The target is antibiotic biosynthesis monooxygenase from Eubacteriales.

Target sequence: MITINVLLKVKAEKEQDYLAFLDDMVQKSRQDDGCLFYDHFRNVKHHNEYIIVENWADDESVEKHNQTTHLKTFLEKIPAYLEEEIVLKISRS

Starting minibinder sequence: QLITFTDLLQLAREYLGADSVTARIEPADEDDWLLVTLTDPDGATVRFRARRENGKLVVRDVERVREQ

In silico complex, binder last:
């Protein structure tokens, strides 16, 4: 099982567009083969900070996800929404 | 073009002996290179430049970074 946490610090003026963009990404990613969990959460103490929590069955499932149009689009567009680079927390179990 | 989650886990195992990492990825200003910082749960940190060439990840300038 592969666990991925994506930490995002969002520009306040872009937050509504960001949330709409992320809703689409989450919906599509949940349908990807081998996706065990995929959801998007807000930090209760720092309201512009968000986390995507992902669980994947195996390396092959993550690799297939990497090839999807919705992940490629996400990686292309997400920098414009952010105050700083994303932080990834990744583990194999 | 991109560094994958599987690439990051492999590099964490290779350079840190770790199955879990925190990764920061920044564009390098000069070309297609990425500046990657990997930190294991114990705080051990490695930084390097990476670029995908012909489907293979090329890694340069690997350094172990001391705590700041």
């Amino acid at each position: 099982m592969i666990t991925i946490n994506v930490l995002l610090k969002v520009k306040a003026e872009k937050e509504q567009d960001y949330l709409a963009f992320l809703d689409d990404m989450v919906q599509k990613s949940r349908q990807d083969d081998g996706c065990l969990f995929y959801d998007h959460f807000r930090n209760v103490k720092h309201h512009n900070e968000y986390i995507i929590v992902e669980n994947w069955a195996d390396d092959e499932s993550v690799e297939k996800h990497n090839q999807t149009t919705h992940l490629k689009t996400f990686l292309e567009k997400i920098p414009a929404y952010l105050e700083e680079e994303i932080v990834l927390k990744i583990s194999r179990s | 073009q991109l560094i994958t989650f599987t690439d990051l886990l492999q590099l964490a195992r290779e350079y840190l002996g770790a199955d879990s990492v925190t990764a920061r990825i920044e564009p390098a200003d000069e070309d297609d290179w990425l500046l990657v910082t990997l930190t294991d749960p114990d705080g051990a940190t490695v930084r390097f430049r990476a670029r995908r060439e012909n489907g293979k990840l090329v890694v340069r300038d690997v350094e172990r970074v001391r705590e700041q």

Every structure and binding outcome here is a computed prediction, not a measurement.

How would leucine in place of Phe5 change the interaction? In the binder's first helix, Phe5 rests against the target's Ile4, Val62, Leu88 and Ile90. Predicted binding weakens, so the starting design remains the incumbent. Leucine misses Leu88, and other binder residues lose packing with target Arg92 and a hydrogen bond to Lys89, perhaps because the binder sits differently.

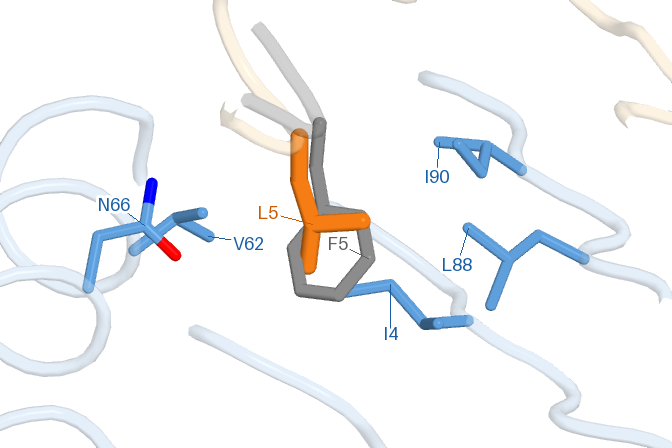
Leucine (orange) in place of Phe5 (gray), with target Ile4, Val62, Leu88 and Ile90 (blue). In every panel, a dashed line is a polar contact in that particular model; the description keeps to bonds found in a majority of the models.

Should we worry about arginine in place of Thr4, serine in place of Thr6 and glutamine in place of Arg24? Thr4 touches target Asn66, Thr6 grazes Asp59, Val62 and Glu63, and Arg24 salt-bridges Glu85 and touches Val87. Yes, binding is predicted to worsen greatly. The binder cannot be placed reliably, so contacts offer no explanation.

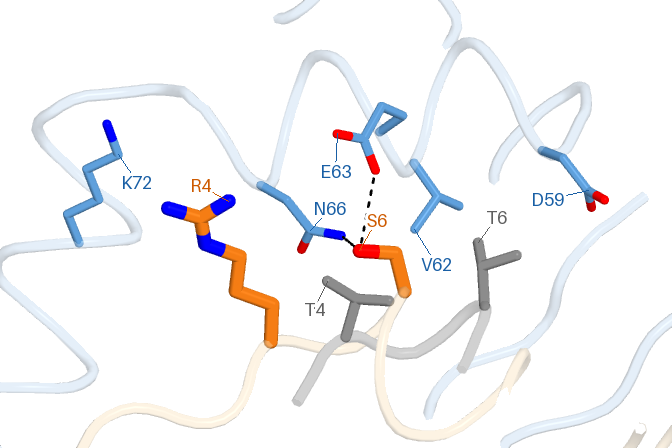
Arginine and serine in place of Thr4 and Thr6, with target Asp59, Glu63 and Asn66.

Is binding gained or reduced with lysine in place of Leu8, which touches target Ile90, and methionine in place of Arg24, the partner of Glu85 and Val87? Reduced, by prediction. Lys8 touches both Leu88 and Ile90, while Met24 keeps only Val87. Losing the salt bridge may matter, though this round cannot separate the swaps.

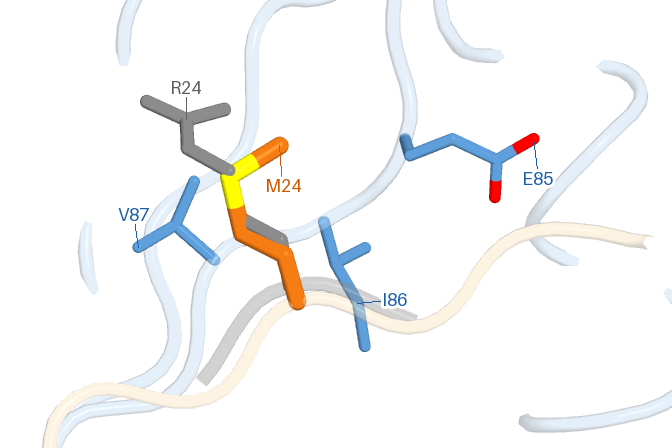
Methionine in place of Arg24, with target Glu85, Ile86 and Val87.

Take isoleucine in place of Leu8, valine in place of Ile25 and arginine in place of Glu26. Leu8 touches target Ile90, Ile25 skims Glu85, Ile86 and Leu88, and Glu26 lies against Glu85. Is binding poorer, as a colleague suspects? No, it is predicted to be stronger, and this becomes the incumbent. Ile8 keeps Ile90, Val25 makes little contact, and Arg26 salt-bridges Glu85. Turning repulsion into attraction plausibly helps, although no swap is isolated.

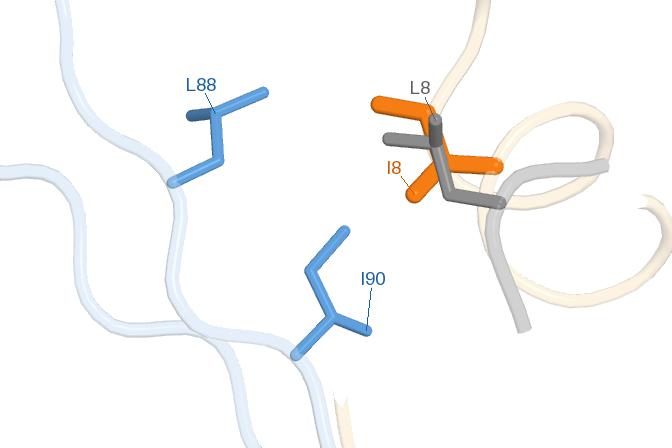
Isoleucine in place of Leu8, with target Leu88 and Ile90.

What would arginine in place of Leu9 and asparagine in place of Ser20 do? Helical Leu9 touches target Ile2 and Ile90, and Ser20, in a loop, hydrogen-bonds to Ser91. They strengthen modelled binding, and both are carried forward. Arg9 keeps Ile90 and salt-bridges Asp59, despite nearing the target's positive Arg92, whose backbone Asn20 now bonds. Binder Val25 gains a backbone hydrogen bond with Ile86. These gains apparently outweigh the loss of hydrogen bonds from binder Asp19 and Thr22 and of Arg26's salt bridge.

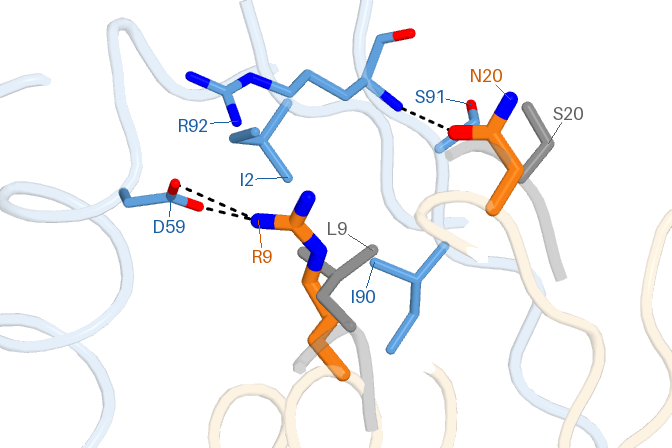
Arginine and asparagine in place of Leu9 and Ser20, with target Asp59, Ile90, Ser91 and Arg92.

Might asparagine in place of Leu2 and tryptophan in place of Arg24 wreck binding? Leu2 lies on the target's helical Lys72, Leu75 and Glu76, while Arg24 holds Glu85 and Val87. Yes, predicted binding falls sharply. Asn2 keeps Leu75 and bonds to the Glu76 backbone but leaves Lys72. Trp24 touches both old partners without the salt bridge. Lost charge pairing and a less hydrophobic loop could each contribute.

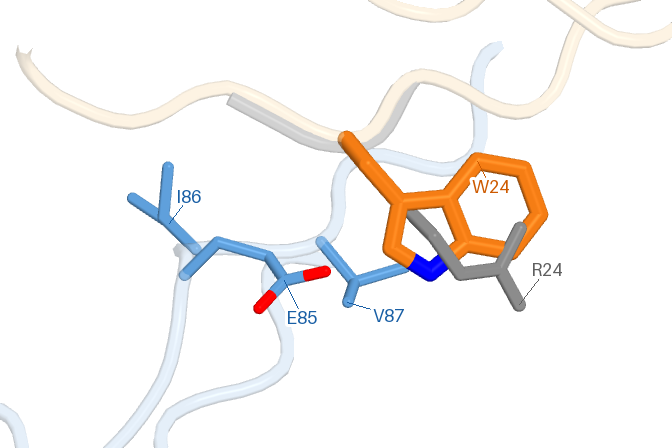
Tryptophan in place of Arg24, with target Glu85, Ile86 and Val87.

Do we gain or lose with tyrosine in place of Phe5, aspartate in place of Thr22 and isoleucine in place of Val25? Phe5 occupies the hydrophobic patch around target Ile4, Thr22 touches Lys89, and Val25 pairs backbones with Ile86. We lose, the prediction says. Yet Tyr5 hydrogen-bonds to target Glu54, Asp22 salt-bridges Lys89, and Ile25 adds packing against Ile86 and Leu88. The contacts do not explain the loss, though burying a hydroxyl can be costly.

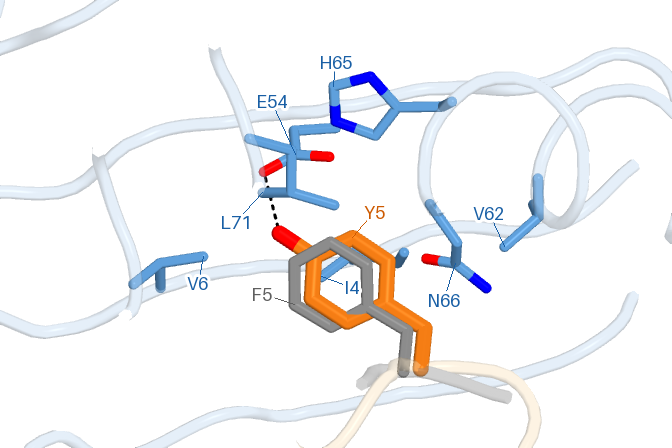
Tyrosine in place of Phe5, with target Ile4, Glu54, Val62 and His65.

Is it true that methionine in place of Arg24, alone this time, gives poorer binding? Arg24 still touches target Val87 and salt-bridges Glu85. Yes, computed binding is weaker. Methionine touches Glu85 but cannot pair with its charge, and it loses Val87. This isolated swap suggests that a long, positive side chain suits this stretch of the target's strand.

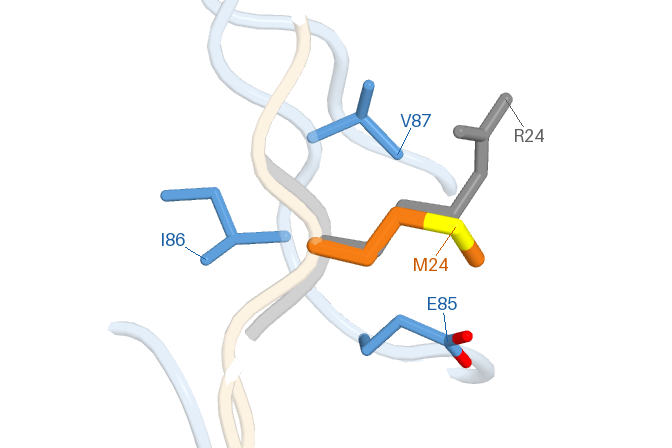
Methionine in place of Arg24, with target Glu85, Ile86 and Val87.

How would the interaction respond to glutamine in place of both Asn20 and Ala23? Asn20 touches target Ser91 and bonds to Arg92's backbone, while Ala23 pairs backbones with Leu88. It is predicted to weaken greatly. No dependable bound arrangement emerges, so the idea that a larger residue at 23 crowds the paired strands remains a guess.

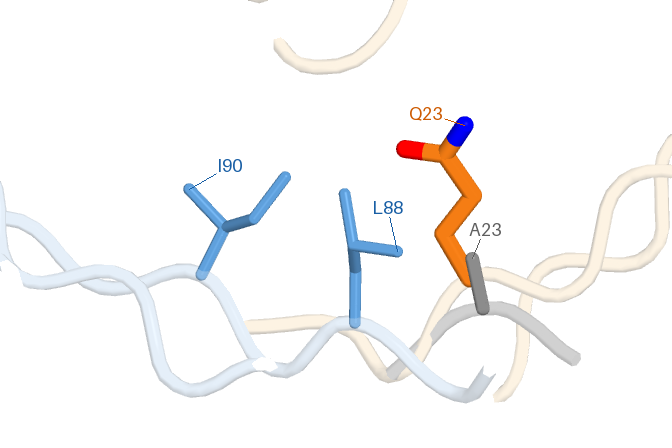
Glutamine in place of Ala23, with target Leu88 and Ile90.

Should aspartate in place of Asn20 concern us, given those contacts with target Ser91 and Arg92? No, it seems to leave predicted binding alone, and the incumbent stays. Aspartate preserves both the packing and the hydrogen bond, suggesting that shape matters more than charge here.

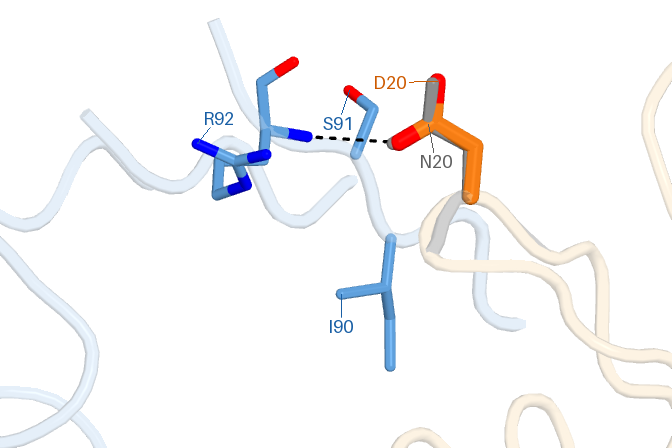
Aspartate in place of Asn20, with target Ile90, Ser91 and Arg92.

Does binding rise or fall with leucine in place of Arg9 and serine in place of Arg26? Arg9 salt-bridges target Asp59 and touches Ile90, while Arg26 leans on Glu85. It is expected to fall. Leu9 retains only Ile90, and Ser26 scarcely reaches Glu85. Each swap removes a positive charge near an acidic target residue, so either could be responsible.

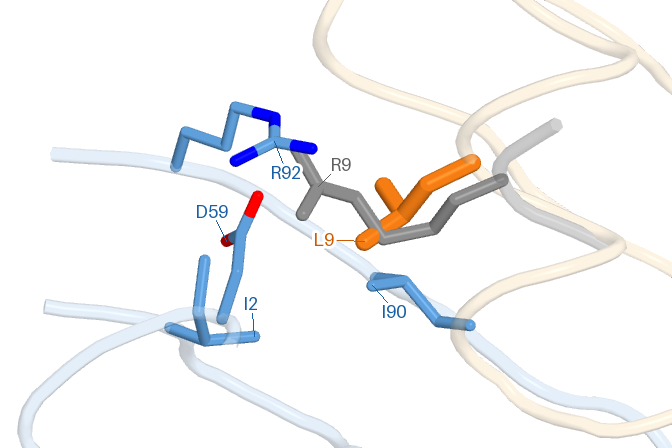
Leucine in place of Arg9, with target Asp59, Ile90 and Arg92.

Consider isoleucine in place of Val21, aspartate in place of Glu30 and serine in place of Asp40. Val21 pairs backbones with target Ile90, and the others make no lasting contact. Would a colleague be right to expect poorer binding? No, predicted binding is comparable, and the incumbent stands. The backbone bond survives and the other positions stay off the interface, which probably explains the tie.

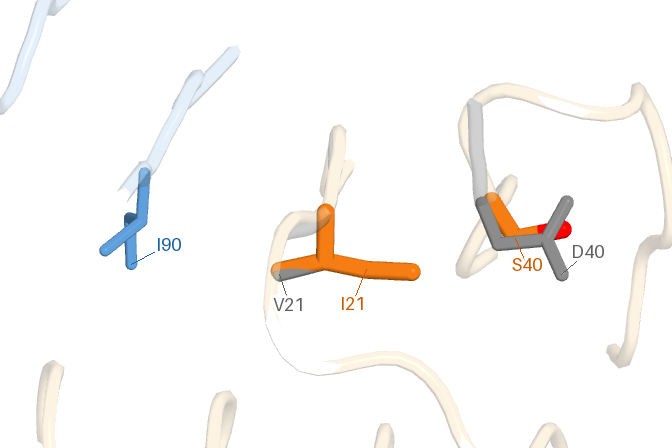
Isoleucine and serine in place of Val21 and Asp40, with target Ile90.

What happens with phenylalanine in place of Ile3, leucine in place of Phe5 and alanine in place of Val21? Ile3 brushes target Leu75, Phe5 covers the Ile4 patch, and Val21 pairs with Ile90. Modelled binding becomes far weaker. Phe3 still only brushes Leu75 and Ala21 keeps the backbone bond, while Leu5 loses Leu71 and Leu88. Leucine already hurt alone, and alanine's lower preference for strands may add to the damage.

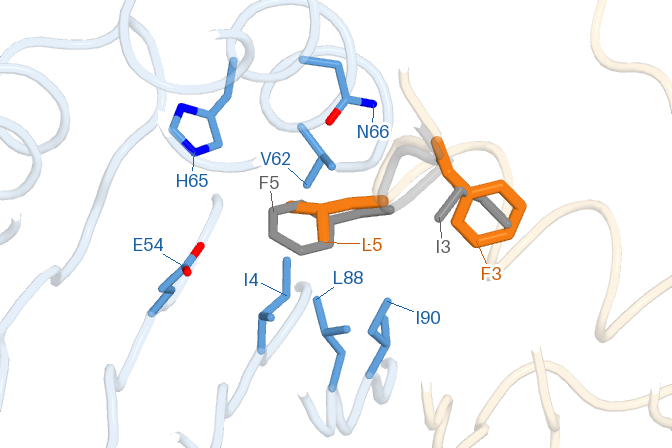
Leucine and phenylalanine in place of Phe5 and Ile3, with target Ile4, Val62, Leu88 and Ile90.

Need we fear proline in place of Phe5, whose ring touches target Ile4, Val62, Leu71, Leu88 and Ile90? No, it is predicted to enhance binding, giving a new incumbent. Pro5 touches only Ile4, although binder Ile8 now reaches Leu88. Contacts alone do not explain the gain. Proline often suits a helix's first turn, so it may steady the backbone in a way leucine and tyrosine cannot.

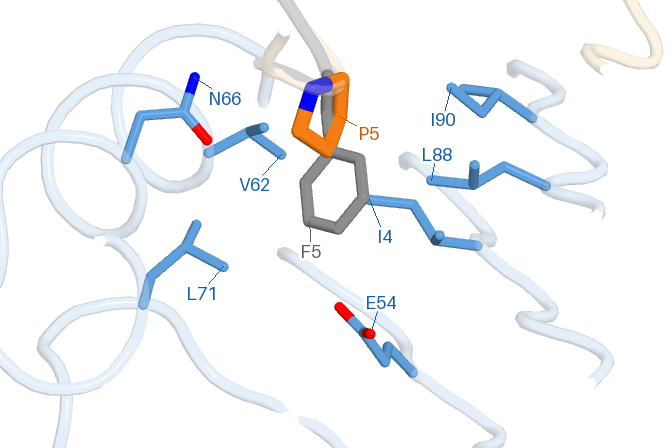
Proline in place of Phe5, with target Ile4, Val62, Leu71, Leu88 and Ile90.

Is binding gained or reduced with proline in place of Leu2 and leucine in place of Ile8? Leu2 meets target Leu75 and Glu76, and Ile8 meets Leu88 and Ile90. Neither: predicted binding is about the same, so the incumbent holds. Pro2 trades Glu76 for Lys72 and Leu8 keeps both partners, apparently providing equivalent packing.

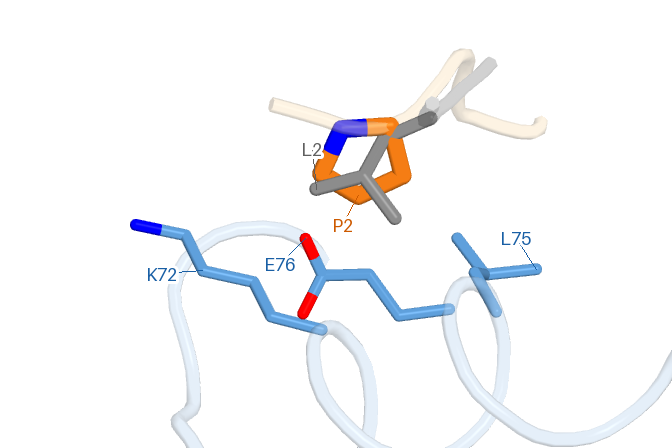
Proline in place of Leu2, with target Lys72, Leu75 and Glu76.

Do tyrosine in place of Arg13 and phenylalanine in place of Asn20 impair binding, as a colleague thinks? Arg13 has no persistent partner, while Asn20 engages target Ser91 and Arg92. Yes, computed binding is poorer. Tyr13 finds no partner either, and Phe20 touches Ser91 but loses the hydrogen bond to Arg92's backbone. That loss is a plausible cause, though the swaps come together.

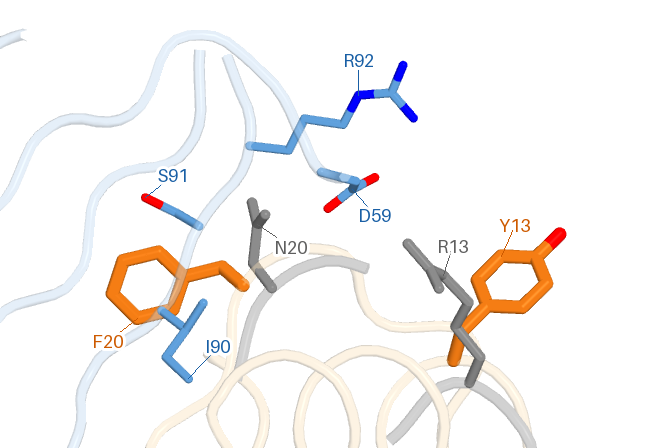
Phenylalanine and tyrosine in place of Asn20 and Arg13, with target Asp59, Ser91 and Arg92.

The best design is therefore the incumbent from the Pro5 round, predicted to bind far better than the start. It carries the new residues Pro5, Ile8, Arg9, Asn20, Val25 and Arg26.

Final sequence: QLITPTDIRQLAREYLGADNVTARVRPADEDDWLLVTLTDPDGATVRFRARRENGKLVVRDVERVREQ

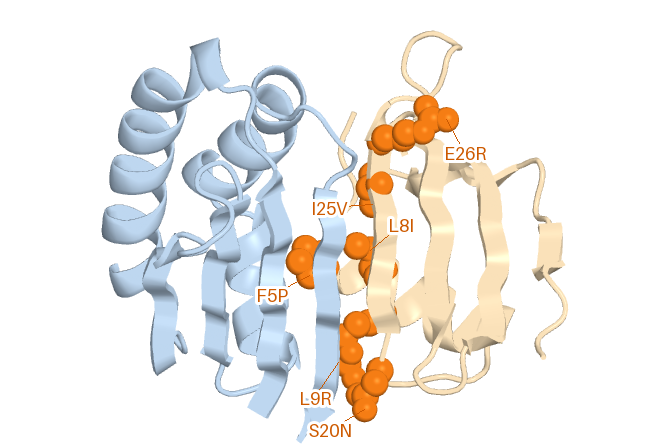
The final complex, with the target pale blue, the binder pale orange and side chains that differ from the start as orange spheres.

What, then, does this target want? The predictions favor a binder strand whose positions 21, 23 and 25 pair backbones with target Ile90, Leu88 and Ile86, using valine or isoleucine at 21, alanine at 23 and valine at 25. They favor arginines at 24 and 26 beside target Glu85, although neither retains a salt bridge in the final model, and asparagine or aspartate at 20 to bond with target Arg92's backbone.

Along the binder's helix, they favor proline at 5 against target Ile4, isoleucine or leucine at 8 over Leu88 and Ile90, and arginine at 9 facing Asp59. Binder Thr4 touches Asn66, Thr6 hydrogen-bonds to Glu63 and Asn66, and a nonpolar residue at 2 covers Leu75.

The predictions most clearly disfavor leucine at 5 and losing arginine at 24. On the weaker evidence of combined swaps, they also discourage tyrosine at 5, asparagine at 2, larger residues at 20 or 23, and replacing Thr4 and Thr6.